# A nanobody at the helix ends of acetylglutamate kinase

Let me begin with a glutamine. It sat at the very end of a helix in our target, acetylglutamate kinase from the Terrabacteria group, where the chain turned into a loop. A residue in such a place can offer a partner both a side chain to lean on and exposed backbone for hydrogen bonds.

Here is the target: MRELWEQHDVWTRLTIESIVFNLPDEPFVIRRLLRNPQDFADALRPFYGRRIAAEFARLLNEHLVIAAQLVRAAQIGDGGRVADAERRWFRNAREIAAFFARVNPFWSERTWTEMLFDHLRMVQREAVQMLQGNYQGSIDTYDEVETQSLEMADEMWRGIVRQFPRRF

And here is the starting nanobody: EVQLVESGGGLVQPGGSLRLSCAASGFTISSYAISWVRQAPGKGLEWIGRIYRDGSTNYNPSLQSLVTISRDNSKNTLYLQMNSLRAEDTATYYCARMDDGSLLMAYWGQGTTVTVSS

A model of the two together, with the target as the first chain:
């Protein structure tokens, strides 16, 4: 579980950099990032089956697509698209938290909403810092994102272990 | 009060060059990343480039060979040099700054109009 969240954070940062600086590798980095939802689905499938794992992959794929849209809109200065993407991004985060609460009784919707919103705010700050040229600040923020993401990974894992104790 | 005022627009012949200015007041121009953006009549916004706090620049790849962004900190002024102008470069040109801690371009100038015509 920790490896998946680590990869999620790394490829998100690389995507932000590629978009902010108009790097030629952007489509390749985004393609790699968008593998992450399927990798999560593969990890969840033994416990929850194909249908539930696929639903999570869909929600997380939407999450990552909206994140890329948000950074692109900010990079080009389209304030209307920034506001729209932010709204959809946080709504999608609520949907992910609600999904977790539906599939595992040890995953609180309230707790997951709070953790996901904190995560999104930190990723947003990382992007702002890159757009402002505050490169050291963006790196320090990434370290915070990583620490928080590993806490989320442990919460996911603990919930799975509690729900399926015979498997451990 | 944060203000940005563009100037230097006008009529230019195809193949010509023009330097636009963006005078900043209410903040120090070297403390923020500032962007140049344009809008052709009836079209959406097109990002031209950005100058960062450290003076480094990043450009729209399709315009990179035609434009240069610079600044003069002593005049608190940003510049856009445009070369080899074509009719498709006819647009209103803006400078814009992000709000503190936000992804929004909250501060825009009024724009200066460039018309490329023979």
């Amino acid at each position: 579980m920790r490896e998946l969240w680590e990869q999620h954070d790394v490829w998100t940062r690389l995507t932000i950099e590629s978009i902010v600086f108009n790097l030629p590798d952007e489509p390749f980095v985004i393609r790699r990032l968008l593998r992450n939802p399927q990798d999560f689905a593969d990890a969840l499938r033994p416990f929850y089956g194909r249908r539930i794992a696929a639903e999570f992959a869909r929600l997380l794929n939407e999450h990552l697509v909206i994140a890329a849209q948000l950074v692109r809109a900010a990079q080009i200065g389209d304030g209307g698209r920034v506001a729209d993407a932010e709204r959809r991004w946080f709504r999608n985060a609520r949907e992910i938290a609600a999904f977790f609460a539906r599939v595992n009784p040890f995953w609180s919707e309230r707790t997951w909403t709070e953790m996901l919103f904190d995560h999104l705010r930190m990723v947003q700050r990382e992007a702002v810092q890159m757009l402002q040229g505050n490169y050291q600040g963006s790196i320090d923020t990434y370290d915070e994102v990583e620490t928080q993401s590993l806490e989320m990974a442990d919460e996911m894992w603990r919930g799975i272990v509690r729900q399926f104790p015979r498997r451990f | 009060e944060v203000q940005l005022v563009e100037s230097g627009g006008g009529l230019v012949q195809p193949g010509g060059s023009l330097r636009l200015s963006c005078a900043a007041s209410g903040f120090t121009i070297s403390s923020y990343a500032i962007s140049w953006v344009r809008q052709a009549p009836g079209k959406g916004l097109e990002w031209i480039g950005r100058i960062y706090r450290d003076g480094s620049t990043n450009y729209n790849p399709s315009l990179q060979s035609l434009v240069t962004i610079s600044r003069d900190n002593s005049k608190n002024t940003l510049y856009l040099q445009m070369n080899s102008l074509r009719a498709e470069d006819t647009a209103t040109y803006y400078c814009a700054r992000m709000d503190d801690g936000s992804l929004l371009m909250a501060y825009w100038g009024q724009g200066t109009t460039v018309t490329v015509s023979s």

Every structure and outcome I describe was predicted by computer, and none was measured in a laboratory. Numbering runs sequentially along each chain, without an antibody scheme. A script chose the substitutions, and each trial was built on and compared with the best design so far, which I call the reference.

That glutamine was the target's Q132, and at the start the binder's A33 and Y52 lay against it. The binder's N58 met the target loop at F21, its W47 and R50 reached the helix end around target Q75, and its CDR3 placed L103 between two target helices.

## CDR2 and the groove between the helices

We began with R50G+S102Y. The binder's R50, in CDR2, had hydrogen-bonded to the backbone of target Q75, while S102, in CDR3, had only grazed target V128. The way I see it, the pair was a predicted loss for binding, and the reference stood. The variant could not be placed reliably on the target. Glycine cannot supply the arginine's hydrogen bond, which may have been the cost, although the bulky tyrosine could also have been responsible.

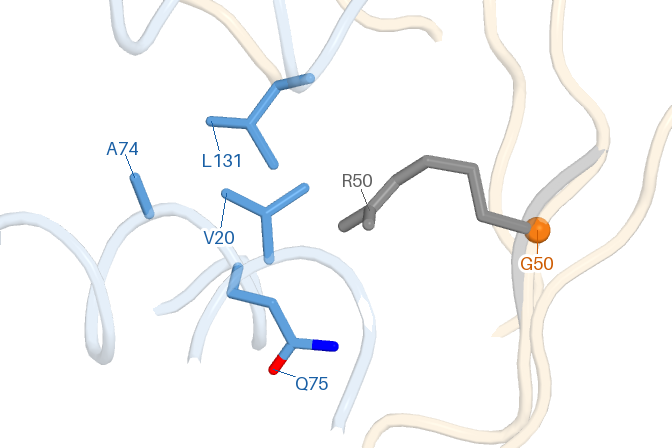
R50G, with the variant laid onto the earlier design's pose, showing the old side chain in gray, the new residue in orange and target V20, A74, Q75 and L131 in blue. In every panel, a dashed line is a polar contact in that particular model; the text follows the consensus of the predictions, so the two can differ.

Next came Y52F, in CDR2, where the tyrosine had rested against target F21, Q132 and G133. A note on Y52F: predicted binding went up, and this became the reference. The phenylalanine kept those neighbors and added target L131, while the binder's N58 gained a hydrogen bond to target N22. I suspect that shedding the hydroxyl let the ring settle into a largely nonpolar patch.

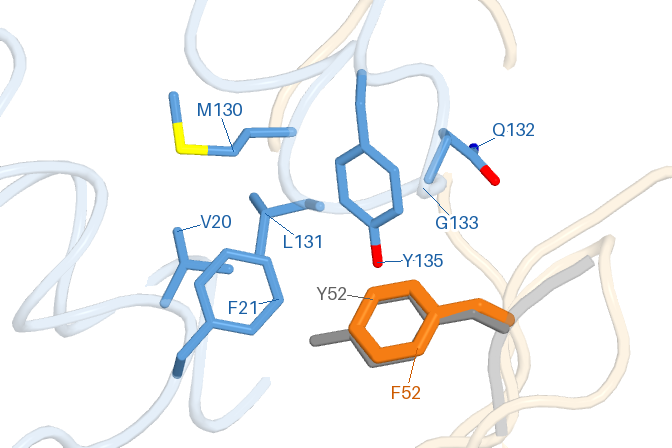
Y52F among target V20, F21, L131, Q132 and G133.

L103F changed the CDR3 leucine that had nestled in the groove lined by target L70, A74, Q124, A127 and V128. The outcome was a computed loss of binding to the target, so leucine stayed. No trustworthy pose emerged. Both residues are hydrophobic, so the larger, rigid ring probably suited the groove's shape less well.

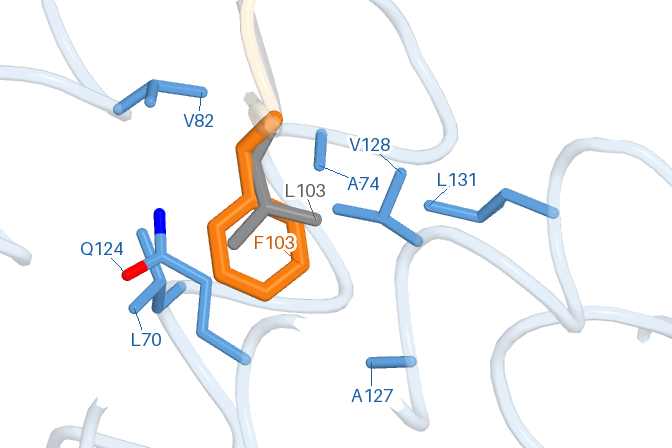
L103F beside target L70, A74, Q124, A127 and V128.

Y59F removed the hydroxyl from another CDR2 tyrosine, one that had just brushed target N22. As I see it, this was a non-event for predicted binding, and it was not kept. The phenylalanine brushed N22 just as lightly, so the hydroxyl presumably had little to do at this edge of the interface.

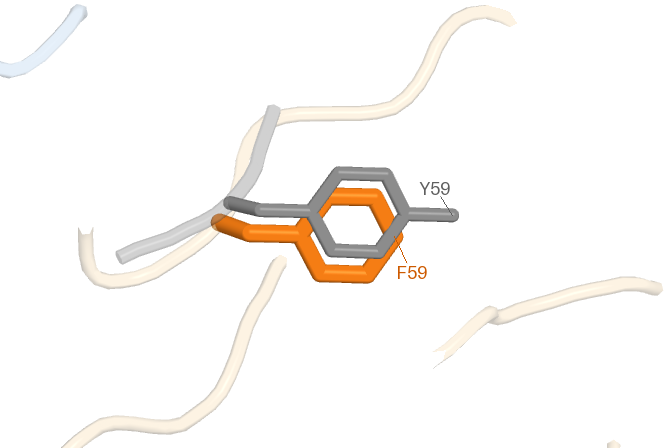
Y59F, with no target residue near enough to be drawn.

Y32K+S56R+L103Y involved all three binding loops. Y32 in CDR1 and S56 in CDR2 had skimmed target Q132 and Y135, respectively, while L103 had occupied the groove. My note on this trio: modelled binding went down, and the reference held. The complex was too uncertain to read contacts from. An aromatic residue at 103 had already hurt on its own, making the tyrosine my suspect, but the new positive charges could have contributed.

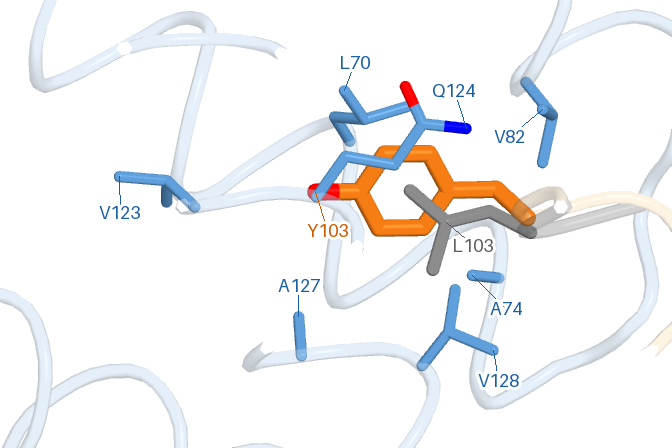
L103Y with target L70, A74, V82, Q124, A127 and V128.

## Around the target's Q132

In R53I+D100E, the CDR2 arginine had leaned on target N134, and the CDR3 aspartate had made no lasting contact. The outcome was a predicted gain in binding to the target, and both substitutions were carried forward. I53 lay against target Q132 and formed a backbone-to-backbone hydrogen bond with it, while the binder's F52 now reached target V20. E100 still had no steady partner. The branched isoleucine may have held the backbone in a shape suited to that bond, though it was never tested alone.

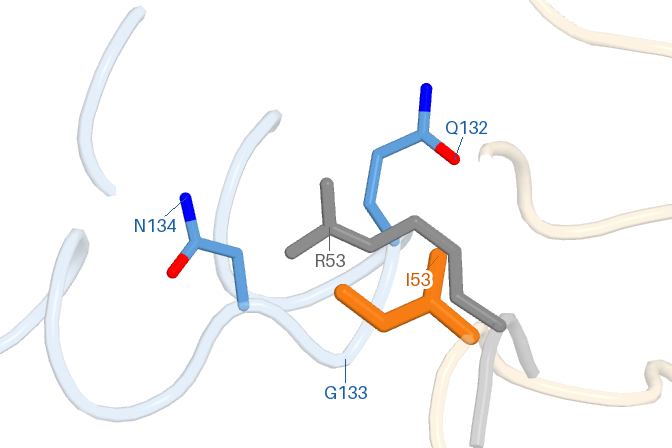
R53I next to target Q132, G133 and N134.

Then came Y32R+F52I+L103V. The binder's Y32 had been at the fringe of target Q132, F52 had covered target V20, F21 and L131 through G133, and L103 had touched target L70, A74, A127 and V128. The way I read it, this was a large loss for predicted binding, and it was discarded. No dependable pose was found. Shrinking two hydrophobic side chains at once plausibly left gaps in both patches, but I could not separate that from the added arginine.

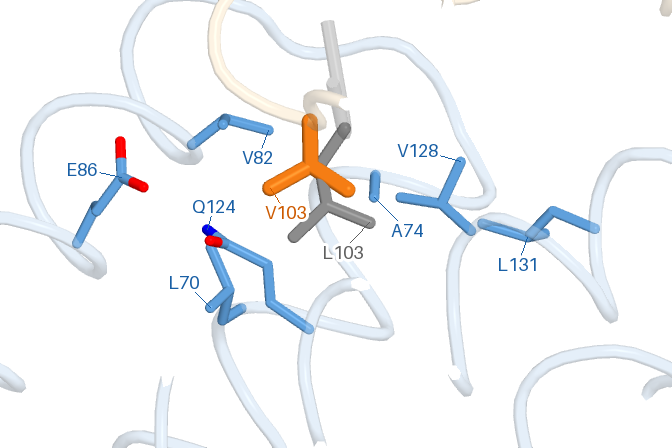
L103V amid target L70, A74, V82, Q124, V128 and L131.

I34T+D54G+S102T altered the periphery. I34, in CDR1, had made no steady target contact, D54, in CDR2, had grazed target Y135, and S102 had grazed target V128. A note on this set: computed binding went up, and all three entered the reference. T34 and G54 made no lasting contact, and T102 still only brushed V128. Elsewhere, however, the binder's M98 came to rest on target Q132, and its D99 gained a backbone hydrogen bond to that same glutamine. The substituted residues' own contacts did not explain the gain, so perhaps the loops had settled differently.

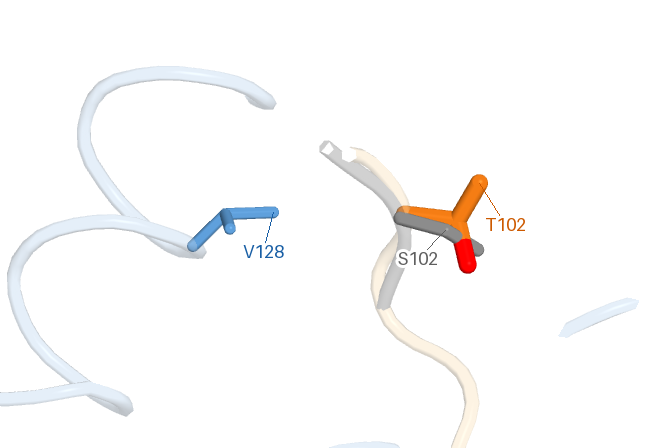
S102T near target V128.

With A33S+F52L+N58M, we were back in the contact surface. A33, in CDR1, had touched target Q132 and made a backbone hydrogen bond to it. F52 had spanned its patch from target V20 to G133, and N58, in CDR2, had lain against target F21, hydrogen-bonding to its backbone and to N22. The outcome was a large predicted loss of binding, and the reference was unchanged.

S33 added hydrogen bonds to target Q132 and the backbone of L131. But L52 retained only target Q132 and G133, and M58 touched F21 without the asparagine's hydrogen bonds. The binder's R50, P61 and M98 also lost their packing against target L131, N22 and Q132, respectively. Apparently, new polar contacts could not make up for what had gone.

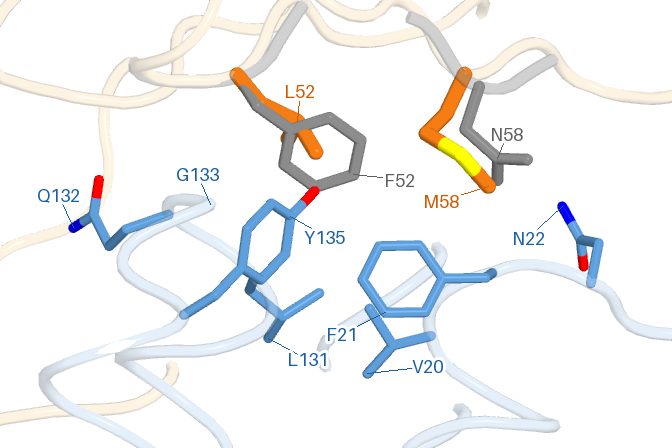
F52L+N58M facing target V20, F21, N22, L131, Q132 and G133.

A33L+G101L put leucines in place of the alanine against target Q132 and a CDR3 glycine that had skimmed target V128. To my eye, this was a heavy loss for modelled binding, and neither was kept. The variant had no convincing placement. Leucine may have been too big for the close approach to Q132, or CDR3 may have needed its glycine's flexibility.

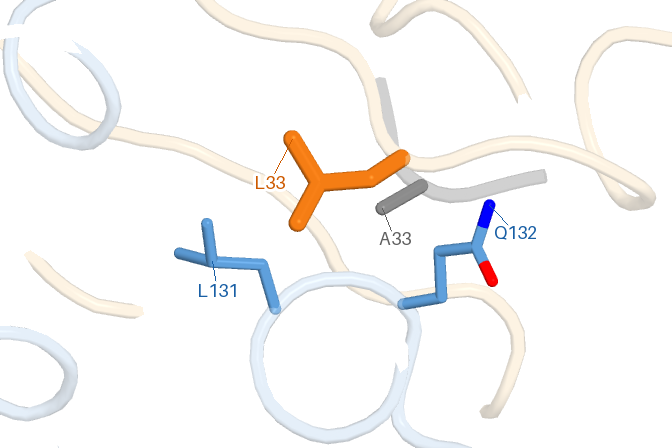
A33L beside target L131 and Q132.

## The groove and the target's F21 loop

Y32F+L103F changed the binder's light contact with target Q132 and its leucine among target L70, A74, A127 and V128. My note here: predicted binding went down, and the reference remained. F32 still only grazed Q132, whereas F103 kept the leucine's partners and added target V82, Q124 and L131. So the design touched more and fared worse. The contacts alone did not explain that, but a strained fit would agree with the earlier result for L103F by itself.

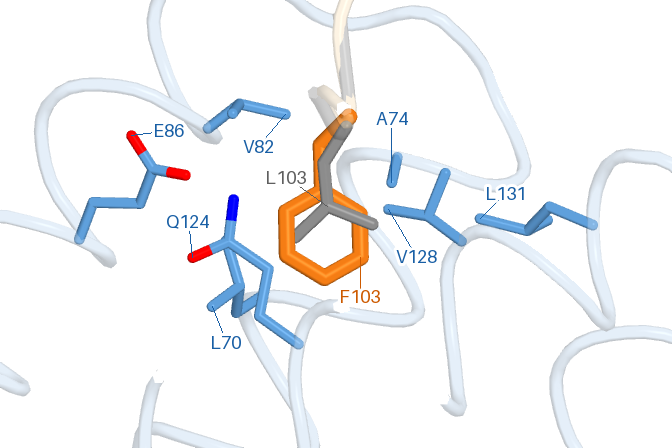
L103F surrounded by target L70, A74, V82, E86, Q124, V128 and L131.

F52Y+M105S restored the hydroxyl to the ring lying on target V20, F21 and L131 through G133, and replaced a CDR3 methionine that had covered target G77. The outcome was a steep loss of computed binding, so the pair was dropped. No pose was reliable enough to inspect. Tyrosine had already proved less favorable at 52, and a short, polar serine probably gave up the methionine's packing as well.

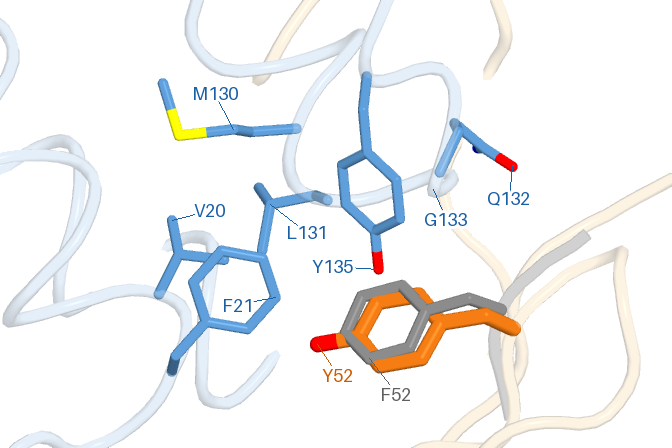
F52Y with target V20, F21, L131, Q132 and G133.

In I53V+L103T, the isoleucine had lain along target Q132, G133 and N134, with its backbone bonded to Q132, and the leucine had sat in the groove. The way I see it, this was a major loss for predicted binding, and the reference stood. The binding geometry was left uncertain. A small, polar threonine in a hydrophobic groove seemed the likelier cause, though trimming residue 53 may have mattered too.

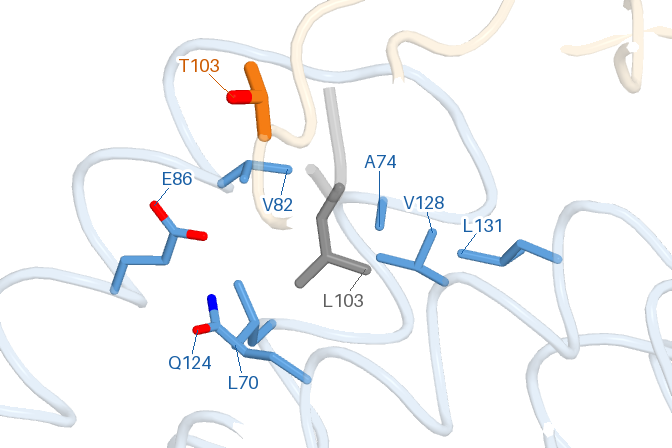
L103T, with the variant laid onto the earlier design's pose, near target L70, A74, V82, V128 and L131.

N58I came alone, replacing the asparagine that had rested on target F21 and hydrogen-bonded to its backbone and to N22. A note on N58I: modelled binding went down, and asparagine stayed. Isoleucine touched both target residues but bonded to neither. The binder's R50 gained a hydrogen bond to target Q75, while its P61 and M98 lost contact with target N22 and Q132, respectively. I inferred that this loop favored the amide's hydrogen bonds over nonpolar contact alone.

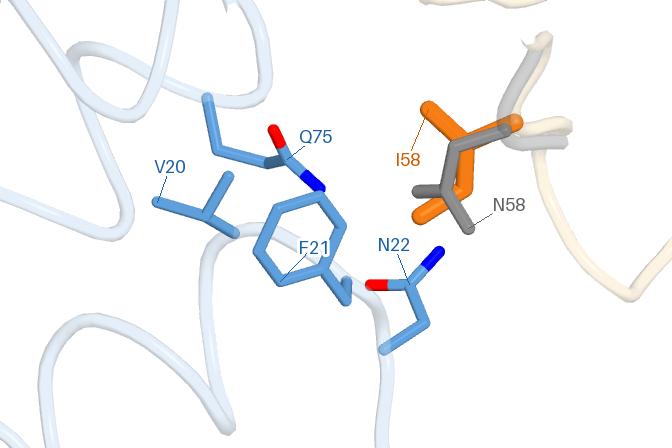
N58I near target V20, F21, N22 and Q75.

I53V+N58H+L103F changed the binder's contacts with target Q132, the F21 loop and the groove together. The outcome was a large loss of predicted binding, and nothing was carried forward. No credible pose was obtained. Phenylalanine at 103 had been unfavorable before, and histidine may not have matched the asparagine's bonding geometry, but I could not apportion the loss among the three.

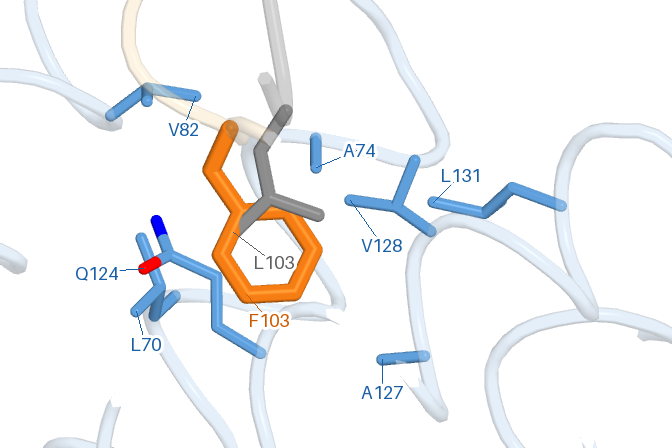
L103F among target L70, A74, V82, Q124, A127, V128 and L131.

## The whole interface

The best design overall carried I34T+Y52F+R53I+D54G+D100E+S102T. It was predicted to bind far better than the starting nanobody, with a confidently modelled interface.

Its sequence was: EVQLVESGGGLVQPGGSLRLSCAASGFTISSYATSWVRQAPGKGLEWIGRIFIGGSTNYNPSLQSLVTISRDNSKNTLYLQMNSLRAEDTATYYCARMDEGTLLMAYWGQGTTVTVSS

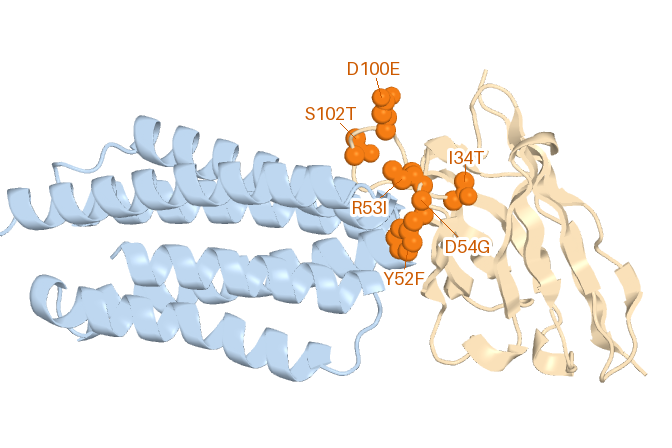
The final complex, with the target in pale blue, the binder in pale orange and the side chains that differ from the start as orange spheres.

So what did this target want? The predictions favored a binder that surrounded target Q132 with backbone hydrogen bonds, from A33, I53 and D99, and packed M98 alongside. They favored phenylalanine at binder position 52, asparagine at 58 for the target's F21 and N22, and leucine at 103 for the groove. The binder's W47, R50, L104 and M105 covered the target from Q75 to V82, and its P61 met target N22, though none of these was tested alone.

The clearest things to avoid, on the evidence of single substitutions, were a hydroxyl on the ring at 52, an aromatic ring at 103 and a nonpolar replacement at 58. Combined substitutions argued more tentatively against smaller side chains at 52, 53 and 103, bulk at 33 or 101, and cutting back R50 or M105. Above all, the predictions favored side chains matched in shape and polarity to their own patch of the target, even over ones that touched more of it.